# Side-chain changes in a minibinder for a Paracoccus Knr4/Smi1-like protein

The surface that the binder covered on its target, a Knr4/Smi1-like domain-containing protein from Paracoccus, had a largely nonpolar centre formed by a helix and neighbouring strands. Histidines lay at one end of that helix, and loops bearing acidic and basic side chains made up the rim.

Target sequence: MDWSAELRSALPPPAHVAAAPSAADWAAAEAALGVTLPADYKQFLSEWGPAQVGAFFYTLSPGHPNRVVELVEKARYVTHALGTLKAHHPRTYTAPVFPDEGGFLAWGLTDNGDFLGWMVTGGDPAAWPAAVWGEEEGTPEVFEGTGFGALMAGIVTGTIRPAAFPADVWDEMPLAMEPLASE

Starting minibinder, 92 residues: GSEEVYEIIDAVGRFLASKAAAGQETQATADIAEALDSLRAQTEDADRHPNRPRSRGEISFTERVIYLFVSHYEEEPLAAEALRLLKAKLDQ

Here is the predicted structure of the unmutated complex.
């Protein structure tokens, strides 16, 4: 199933996309992270742009002028924080964190301090399952067989409801999107 | 807003100062101090950029990290007070 057709049906792309990553932004982010990023993530950011979704969560994107939603800045922070949590609570925090093999790499955050991400399971980014690491959980909820685009479409349409998300996120359906301004 | 976060920073700081005064600093207390520095930096950054889209999730995550680090010391009175403030804010 084409995730972008499903998402467009619920939420048409804007006429003008603010703060979409440039080719140089993609190259710099991929160099800094040491991976190629998934094509569906690139397609979303080019067509919809960096976004707040459902008044609750935000995408991270390469080269965004707001450091809070910039992909590489946040990946470094998450890696360090989760790594230190694993050291303090190794029986609770057992899942790998990027750049460890199979590790969690964040691409989104919620107002409650949860992260959305991928499990970086190998050299083919198209195969990376999406995941949601709830702020109270020692391991992420992994959506096997589901990439960035399918998770985004699923959340927007309410067909995928991550356990960490409060139920009132879906009180008004489908979820709205607002651009993340560069201010 | 940020007054509540600064209250948390002060409470955790008093706990850390007590460990330093007692000669009881460890890697665990150093990790708390580093996370507290991050929380302060995040809060000050949010204050400097009031028109920027939200720092709330980042700050909340860092508060949760500090909560979990300080929980190791939950039987000590200064840590218990810091945990009370952190939990009250995180439950909002």
């Amino acid at each position: 199933m084409d995730w972008s057709a499903e998402l467009r049906s619920a939420l048409p792309p804007p006429a003008h996309v603010a703060a979409a990553p440039s080719a140089a932004d993609w190259a710099a982010a991929e160099a800094a992270l040491g991976v190629t990023l998934p094509a569906d993530y690139k397609q979303f950011l080019s067509e919809w742009g960096p976004a707040q979704v459902g008044a609750f969560f935000y995408t991270l994107s390469p080269g965004h002028p707001n450091r809070v939603v910039e992909l590489v800045e946040k990946a470094r922070y998450v890696t360090h924080a989760l790594g230190t949590l694993k050291a303090h609570h190794p029986r609770t925090y057992t899942a790998p964190v990027f750049p460890d093999e199979g590790g969690f790499l964040a691409w989104g955050l919620t107002d409650n301090g949860d992260f959305l991400g991928w499990m970086v399971t190998g050299g083919d980014p198209a195969a990376w399952p999406a995941a949601v690491w709830g702020e109270e959980e020692g391991t992420p909820e992994v959506f096997e067989g589901t990439g960035f685009g399918a998770l985004m479409a699923g959340i927007v349409t309410g067909t995928i409801r991550p356990a960490a998300f409060p139920a009132d996120v879906w009180d008004e359906m489908p979820l709205a999107m607002e651009p993340l301004a560069s201010e | 807003g940020s007054e509540e976060v600064y209250e948390i920073i002060d409470a955790v700081g008093r706990f850390l100062a007590s460990k330093a005064a007692a000669g009881q600093e460890t890697q665990a207390t150093a990790d708390i101090a580093e996370a507290l520095d991050s929380l302060r930096a995040q809060t000050e950054d949010a204050d400097r950029h009031p028109n920027r889209p939200r720092s709330r999730g980042e700050i909340s995550f860092t508060e949760r990290v500090i909560y979990l680090f300080v929980s190791h010391y939950e039987e000590e009175p200064l840590a218990a007070e810091a945990l009370r403030l952190l939990k009250a804010k995180l439950d909002q």

The binder's third helix lay across the centre, which included target Tyr77, Ala81, Leu85 and Phe115. Its second helix reached target Arg67, His80, Thr84 and His88, and the loop between the two helices met the rim near target Asn66.

All structures and binding effects described here were computed rather than measured. In each round, mutations were made in the best design so far, called the parent sequence, and the variant was compared with it.

## Round 1: Arg52Leu/Gly57Ala

Binder Arg52, in the loop, packed against and hydrogen-bonded to target Asn66, close to the like charge of target Arg67. Gly57, in the third helix, grazed target Leu109, Thr110, Asp111 and Gly113.

The variant behaved in prediction as a severely compromised binder and was dropped. It could not be placed reliably on the target. Loss of the hydrogen bond or crowding by the added methyl group might have been responsible, but the two were not separated.

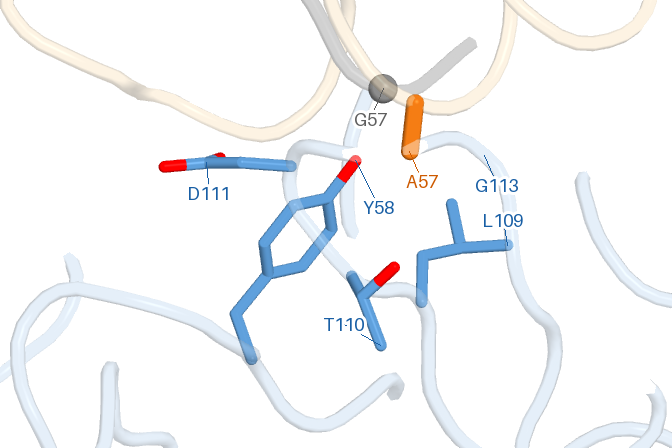
Gly57Ala, with the old residue in gray, the new side chain in orange, and target Tyr58, Leu109, Thr110, Asp111 and Gly113 in blue. Here and below, any dashes link polar atoms that lie close in one sampled model; a bond that most other predictions lack is treated as absent in the text.

## Round 2: Ala28Leu

Ala28, in the binder's second helix, made only glancing contact with target His88.

The computed verdict on binding was a large improvement, and the variant became the parent sequence. Leu28 packed against His88, suggesting that the longer nonpolar side chain covered a part of the ring that alanine could hardly reach. Elsewhere, binder His72 gained a hydrogen bond to target His89, while binder Arg54 lost its packing against target Tyr58.

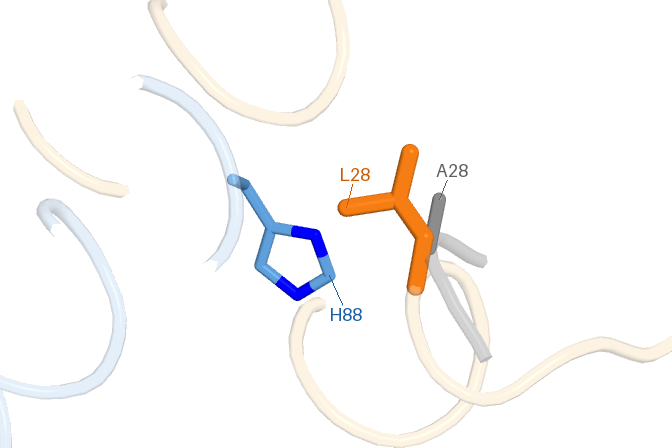
Ala28Leu beside target His88.

## Round 3: Asp45Glu/Arg52Ser

Binder Asp45, in the second helix, lay against target Arg67 and formed a salt bridge with it. Binder Arg52 rested on target Asn66.

When the variant was evaluated, the predicted effect was inconsequential, so the parent sequence stayed. Glu45 and Ser52 only brushed their former partners. Binder Asp31 also lost its packing against target Thr84, and binder Arg64 its salt bridge to target Glu136. These losses did not explain the unchanged result.

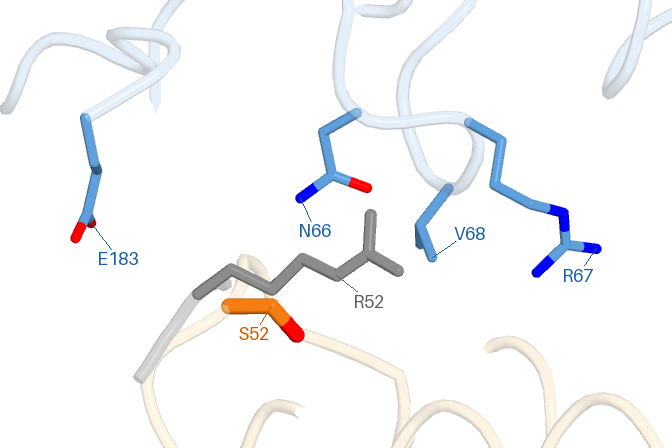
Arg52Ser with target Asn66, Arg67, Val68 and Glu183.

## Round 4: Asp45Glu/Arg64Ala

Asp45, the partner of target Arg67, was again lengthened. The second mutation truncated Arg64 in the third helix, which packed against target Glu135 and Glu136 and formed salt bridges with them.

The modelled interaction between the target and this variant suffered greatly, and the pair was rejected. No dependable bound structure emerged. Removing a positive charge beside the acidic loop was a plausible cause, although Arg64Ala was not tested alone.

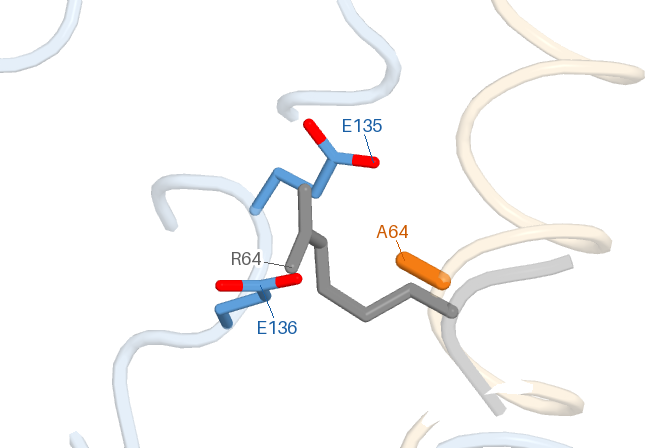
Arg64Ala opposite target Glu135 and Glu136.

## Round 5: Phe61Gln

Phe61 projected from the binder's third helix into the centre of the site, among target Tyr77, Ala81, Leu82 and Phe115.

With Phe61Gln, predicted binding became far worse, and phenylalanine was retained. The binder's position on the target was left uncertain. Glutamine is smaller and its amide needs hydrogen-bond partners, so it was probably a poor match for this hydrophobic pocket.

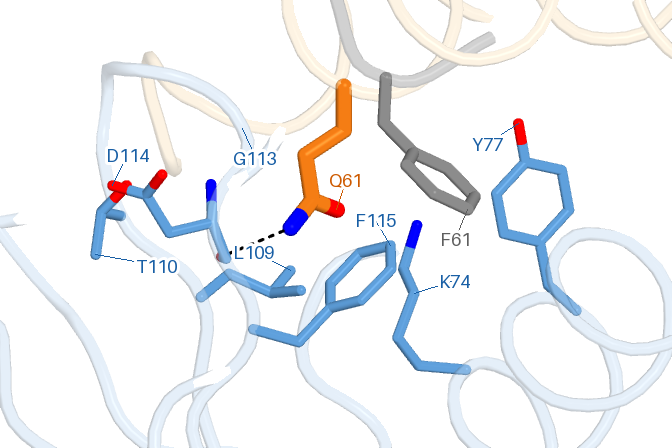
Phe61Gln among target Lys74, Tyr77, Leu109, Gly113 and Phe115.

## Round 6: Asp45Glu/Asn51Ser

The mutation of Asp45, opposite target Arg67, was next combined with one at Asn51, a binder loop residue that had no consistent contact with the target.

The variant behaved as a compromised binder in the calculation and was set aside. Glu45 no longer paired with Arg67 and merely skimmed target Val68, while Ser51 remained without a steady partner. Because the same salt bridge had been lost without net cost in round 3, the contacts alone did not account for the decline.

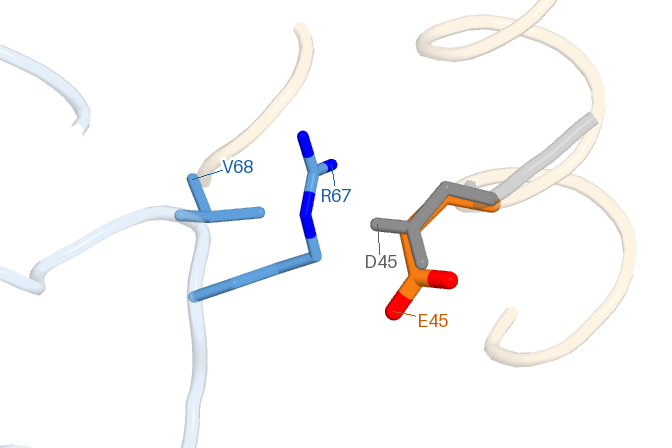
Asp45Glu near target Arg67 and Val68.

## Round 7: Phe61Leu/Arg64Met

Both mutations fell in the third helix. Phe61 occupied the pocket lined by target Tyr77, Ala81, Leu82 and Phe115, and Arg64 paired with target Glu135 and Glu136.

The verdict was that predicted binding worsened sharply, and neither mutation was kept. The complex could not be modelled with confidence. Leucine may have underfilled the pocket, and methionine could not form salt bridges, so either change or both may have contributed.

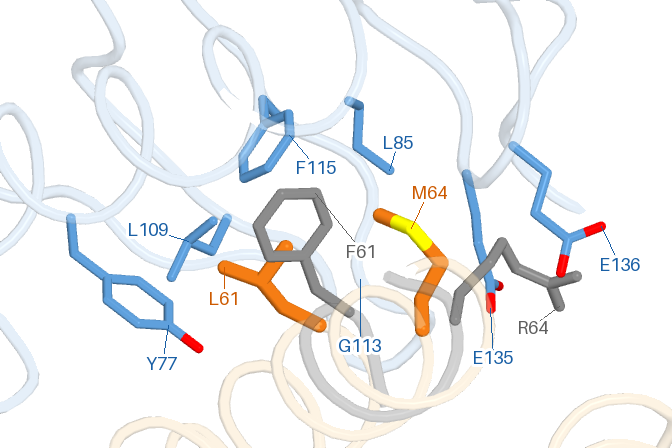
Phe61Leu/Arg64Met with target Tyr77, Leu85, Phe115, Glu135 and Glu136.

## Round 8: Asp31Lys/Phe69Ser

Asp31, in the second helix, packed against target Thr84 and hydrogen-bonded to target His88. Phe69, in the third, covered target Thr84, Leu85 and His88.

On evaluation, the pair was predicted to be detrimental and was discarded. Lys31 kept the packing but not the hydrogen bond, and Ser69 scarcely reached the target. Binder His72 lost its hydrogen bond to target His89, although new contacts appeared, including a hydrogen bond from binder Ser60 to target Glu135. Poorer coverage of the target helix probably outweighed those gains, with each mutation's share unresolved.

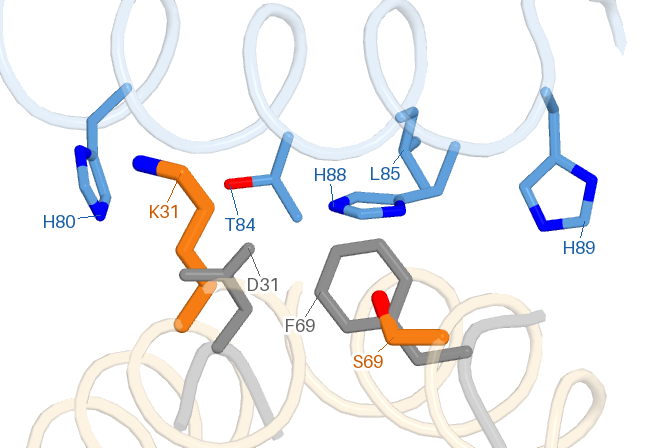
Asp31Lys/Phe69Ser along target His80, Thr84, Leu85, His88 and His89.

## Round 9: Arg54Gly/His72Leu

In the parent sequence, loop residue Arg54 made only slight contact with target Tyr58, Val68 and Asp111. His72, in the third helix, hydrogen-bonded to target His89 and the backbone of His88.

The predicted interaction with the target benefited, and both mutations entered the parent sequence. Leu72 packed against both histidines, while Gly54 stayed at the fringe of the interface. Binder Arg52 and Glu58 gained packing against target Val68, and binder Pro53 a backbone hydrogen bond to target Asn66. Some contacts were lost, including the salt bridge from binder Arg64 to target Glu136. Leucine may have suited the histidine rings, or flexible glycine may have let the loop settle closer, but neither effect was isolated.

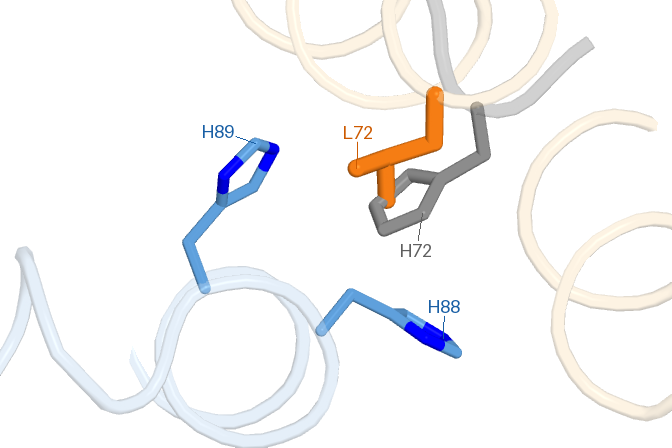
His72Leu beside target His88 and His89.

## Round 10: Ser60Arg/Phe69Leu

Ser60, in the third helix, lightly touched target Asp111, Asn112 and Gly113. Phe69 still lay over target Thr84, Leu85 and His88.

For this pair, computed binding got better, and the variant became the parent sequence. Arg60 packed against target Asn112 and Glu135, hydrogen-bonding to the backbone of the former and forming a salt bridge with the latter. Binder Arg56 gained hydrogen bonds to Asn112 and the Asp111 backbone, while binder Arg64 lost a salt bridge to target Asp114. Leu69 kept the packing against Thr84 and His88, though not Leu85. Closer engagement of the acidic rim was a likely explanation, but the gain belonged to the two mutations together.

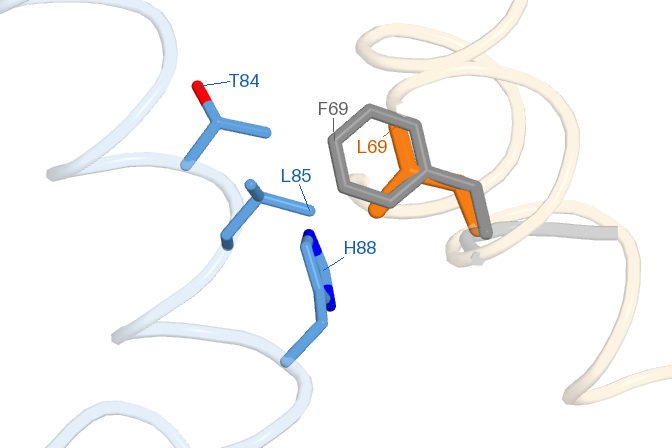
Phe69Leu with target Thr84, Leu85 and His88.

## Round 11: Ser55Thr

Ser55, at the start of the binder's third helix, grazed target Val68.

The variant behaved in prediction as a binder equivalent to the parent sequence and was not adopted. Thr55 made the same marginal contact, so its extra methyl group apparently found little to pack against.

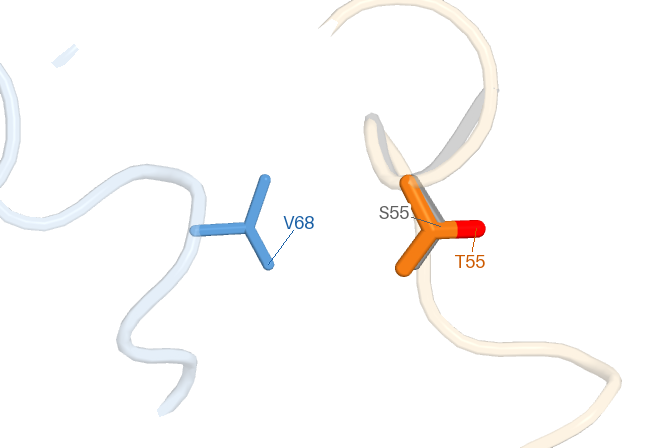
Ser55Thr near target Val68.

## Round 12: Phe61Trp/Arg64Leu

Binder Phe61 now sat against target Tyr77, Ala81, Gly113 and Phe115. Arg64 by this stage only brushed target Glu135 and Glu136.

The computed verdict was that binding held steady, and the parent sequence stood. Trp61 packed against target Tyr77, Ala81, Leu82, Leu85 and Phe115, and Leu64 against Glu135. Together with rounds 5 and 7, this suggested that the pocket preferred a large aromatic ring. The charge at position 64 may have become dispensable once Arg60 had paired with Glu135.

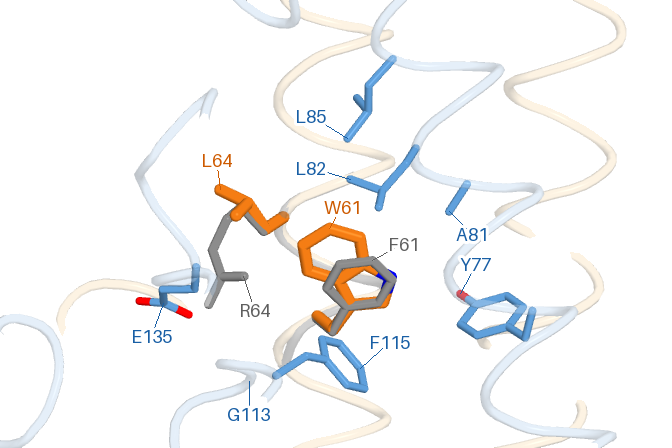
Phe61Trp/Arg64Leu with target Tyr77, Ala81, Leu82, Leu85, Phe115 and Glu135.

## Round 13: Glu58Asp/Arg60Phe

Glu58, in the third helix, formed salt bridges with target Arg67 and Lys74 and rested on target Val68. Arg60 engaged target Asn112 and Glu135.

Once evaluated, the mutations were predicted to be inconsequential and were not carried forward. Asp58 retained Lys74 and Val68, but both it and binder Asp45 lost their pairing with Arg67. Phe60 kept only the packing against Asn112. Binder Arg52 no longer lay close to Arg67, and relief of that repulsion may have offset some of the losses.

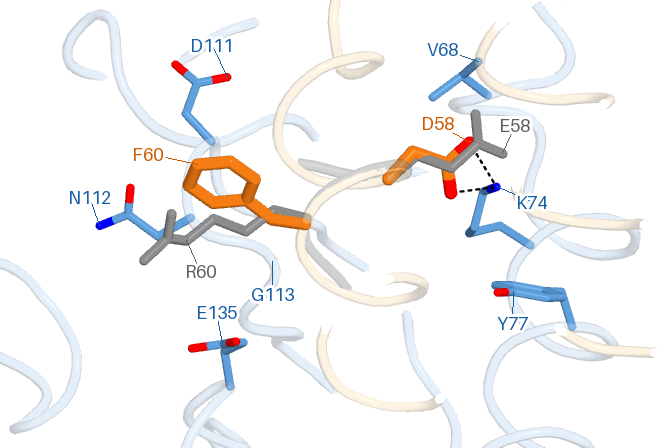
Glu58Asp/Arg60Phe with target Val68, Lys74, Asn112 and Glu135.

## Round 14: Gly57Arg/Thr62Trp

Binder Gly57 skimmed the target segment from Leu109 to Gly113. Thr62, further along the third helix, hydrogen-bonded to target Tyr77.

The modelled interaction suffered heavily, and the variant was rejected. Arg57 nevertheless packed against target Tyr58, Leu109 and Asp111, with a hydrogen bond to Tyr58 and a salt bridge to Asp111. Trp62 lay against target Tyr77 and Ala81 without the former hydrogen bond. Meanwhile, binder Arg52 lost a salt bridge to target Glu183, and binder Pro53 its packing against Tyr58. The added bulk may have disturbed a close fit, although the contacts did not explain so large a fall.

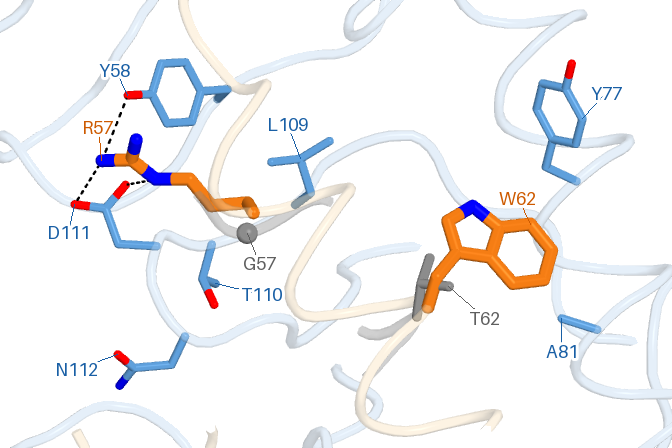
Gly57Arg/Thr62Trp with target Tyr58, Tyr77, Ala81, Leu109 and Asp111.

## Round 15: Arg60Asn/Ser71Gln

Binder Arg60 spanned target Asn112 and Glu135, while Ser71, in the same helix, just reached target His89.

With these mutations, predicted binding stayed where it was, and the parent sequence was retained. Asn60 exchanged the arginine's contacts for a hydrogen bond to the backbone of target Asp111, and Gln71 remained peripheral. Binder Phe61 gained packing against target Val78, while binder Arg56 lost its hydrogen bond to Asn112. As in round 13, the salt bridge from position 60 appeared replaceable, at least with Arg64 present.

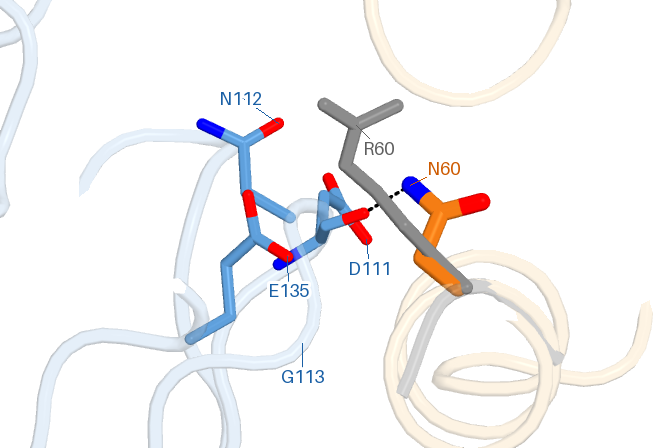
Arg60Asn with target Asp111, Asn112, Gly113 and Glu135.

## The final design: Ala28Leu/Arg54Gly/Ser60Arg/Phe69Leu/His72Leu

The best design was the variant from round 10, which also carried the mutations of rounds 2 and 9. It was predicted to bind far better than the starting sequence, and its interface was modelled with confidence.

Final sequence: GSEEVYEIIDAVGRFLASKAAAGQETQLTADIAEALDSLRAQTEDADRHPNRPGSRGEIRFTERVIYLLVSLYEEEPLAAEALRLLKAKLDQ

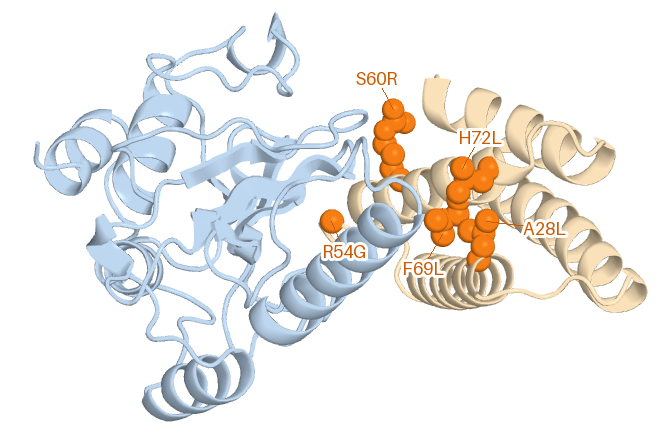
The whole final complex, with the target in pale blue, the binder in pale orange and the side chains that differ from the start as orange spheres.

## What the target wanted from a binder

At the centre, the predictions favored a large aromatic side chain at binder position 61, facing target Tyr77, Ala81 and Phe115. Binder Val65 and Leu68, which were never varied, extended this nonpolar contact over target Leu85. The best design also placed leucines at positions 28, 69 and 72 around target His88 and His89. Of these, only Leu28 was shown to help on its own.

At the rim, the favored design paired binder Asp45 and Glu58 with the basic patch of target Arg67 and Lys74, and set Arg56 and Arg60 against the loops bearing target Asp111, Asn112 and Glu135. Individual polar contacts were often replaceable, but every variant that held its ground kept an arginine at position 60 or 64.

The predictions argued most directly against a smaller, polar residue at position 61. On the less certain evidence of paired mutations, they also favored keeping glycine at 57, threonine at 62 and a hydrophobic side chain at 69, and avoiding any design that left the target's Glu135 and Glu136 without a nearby positive charge.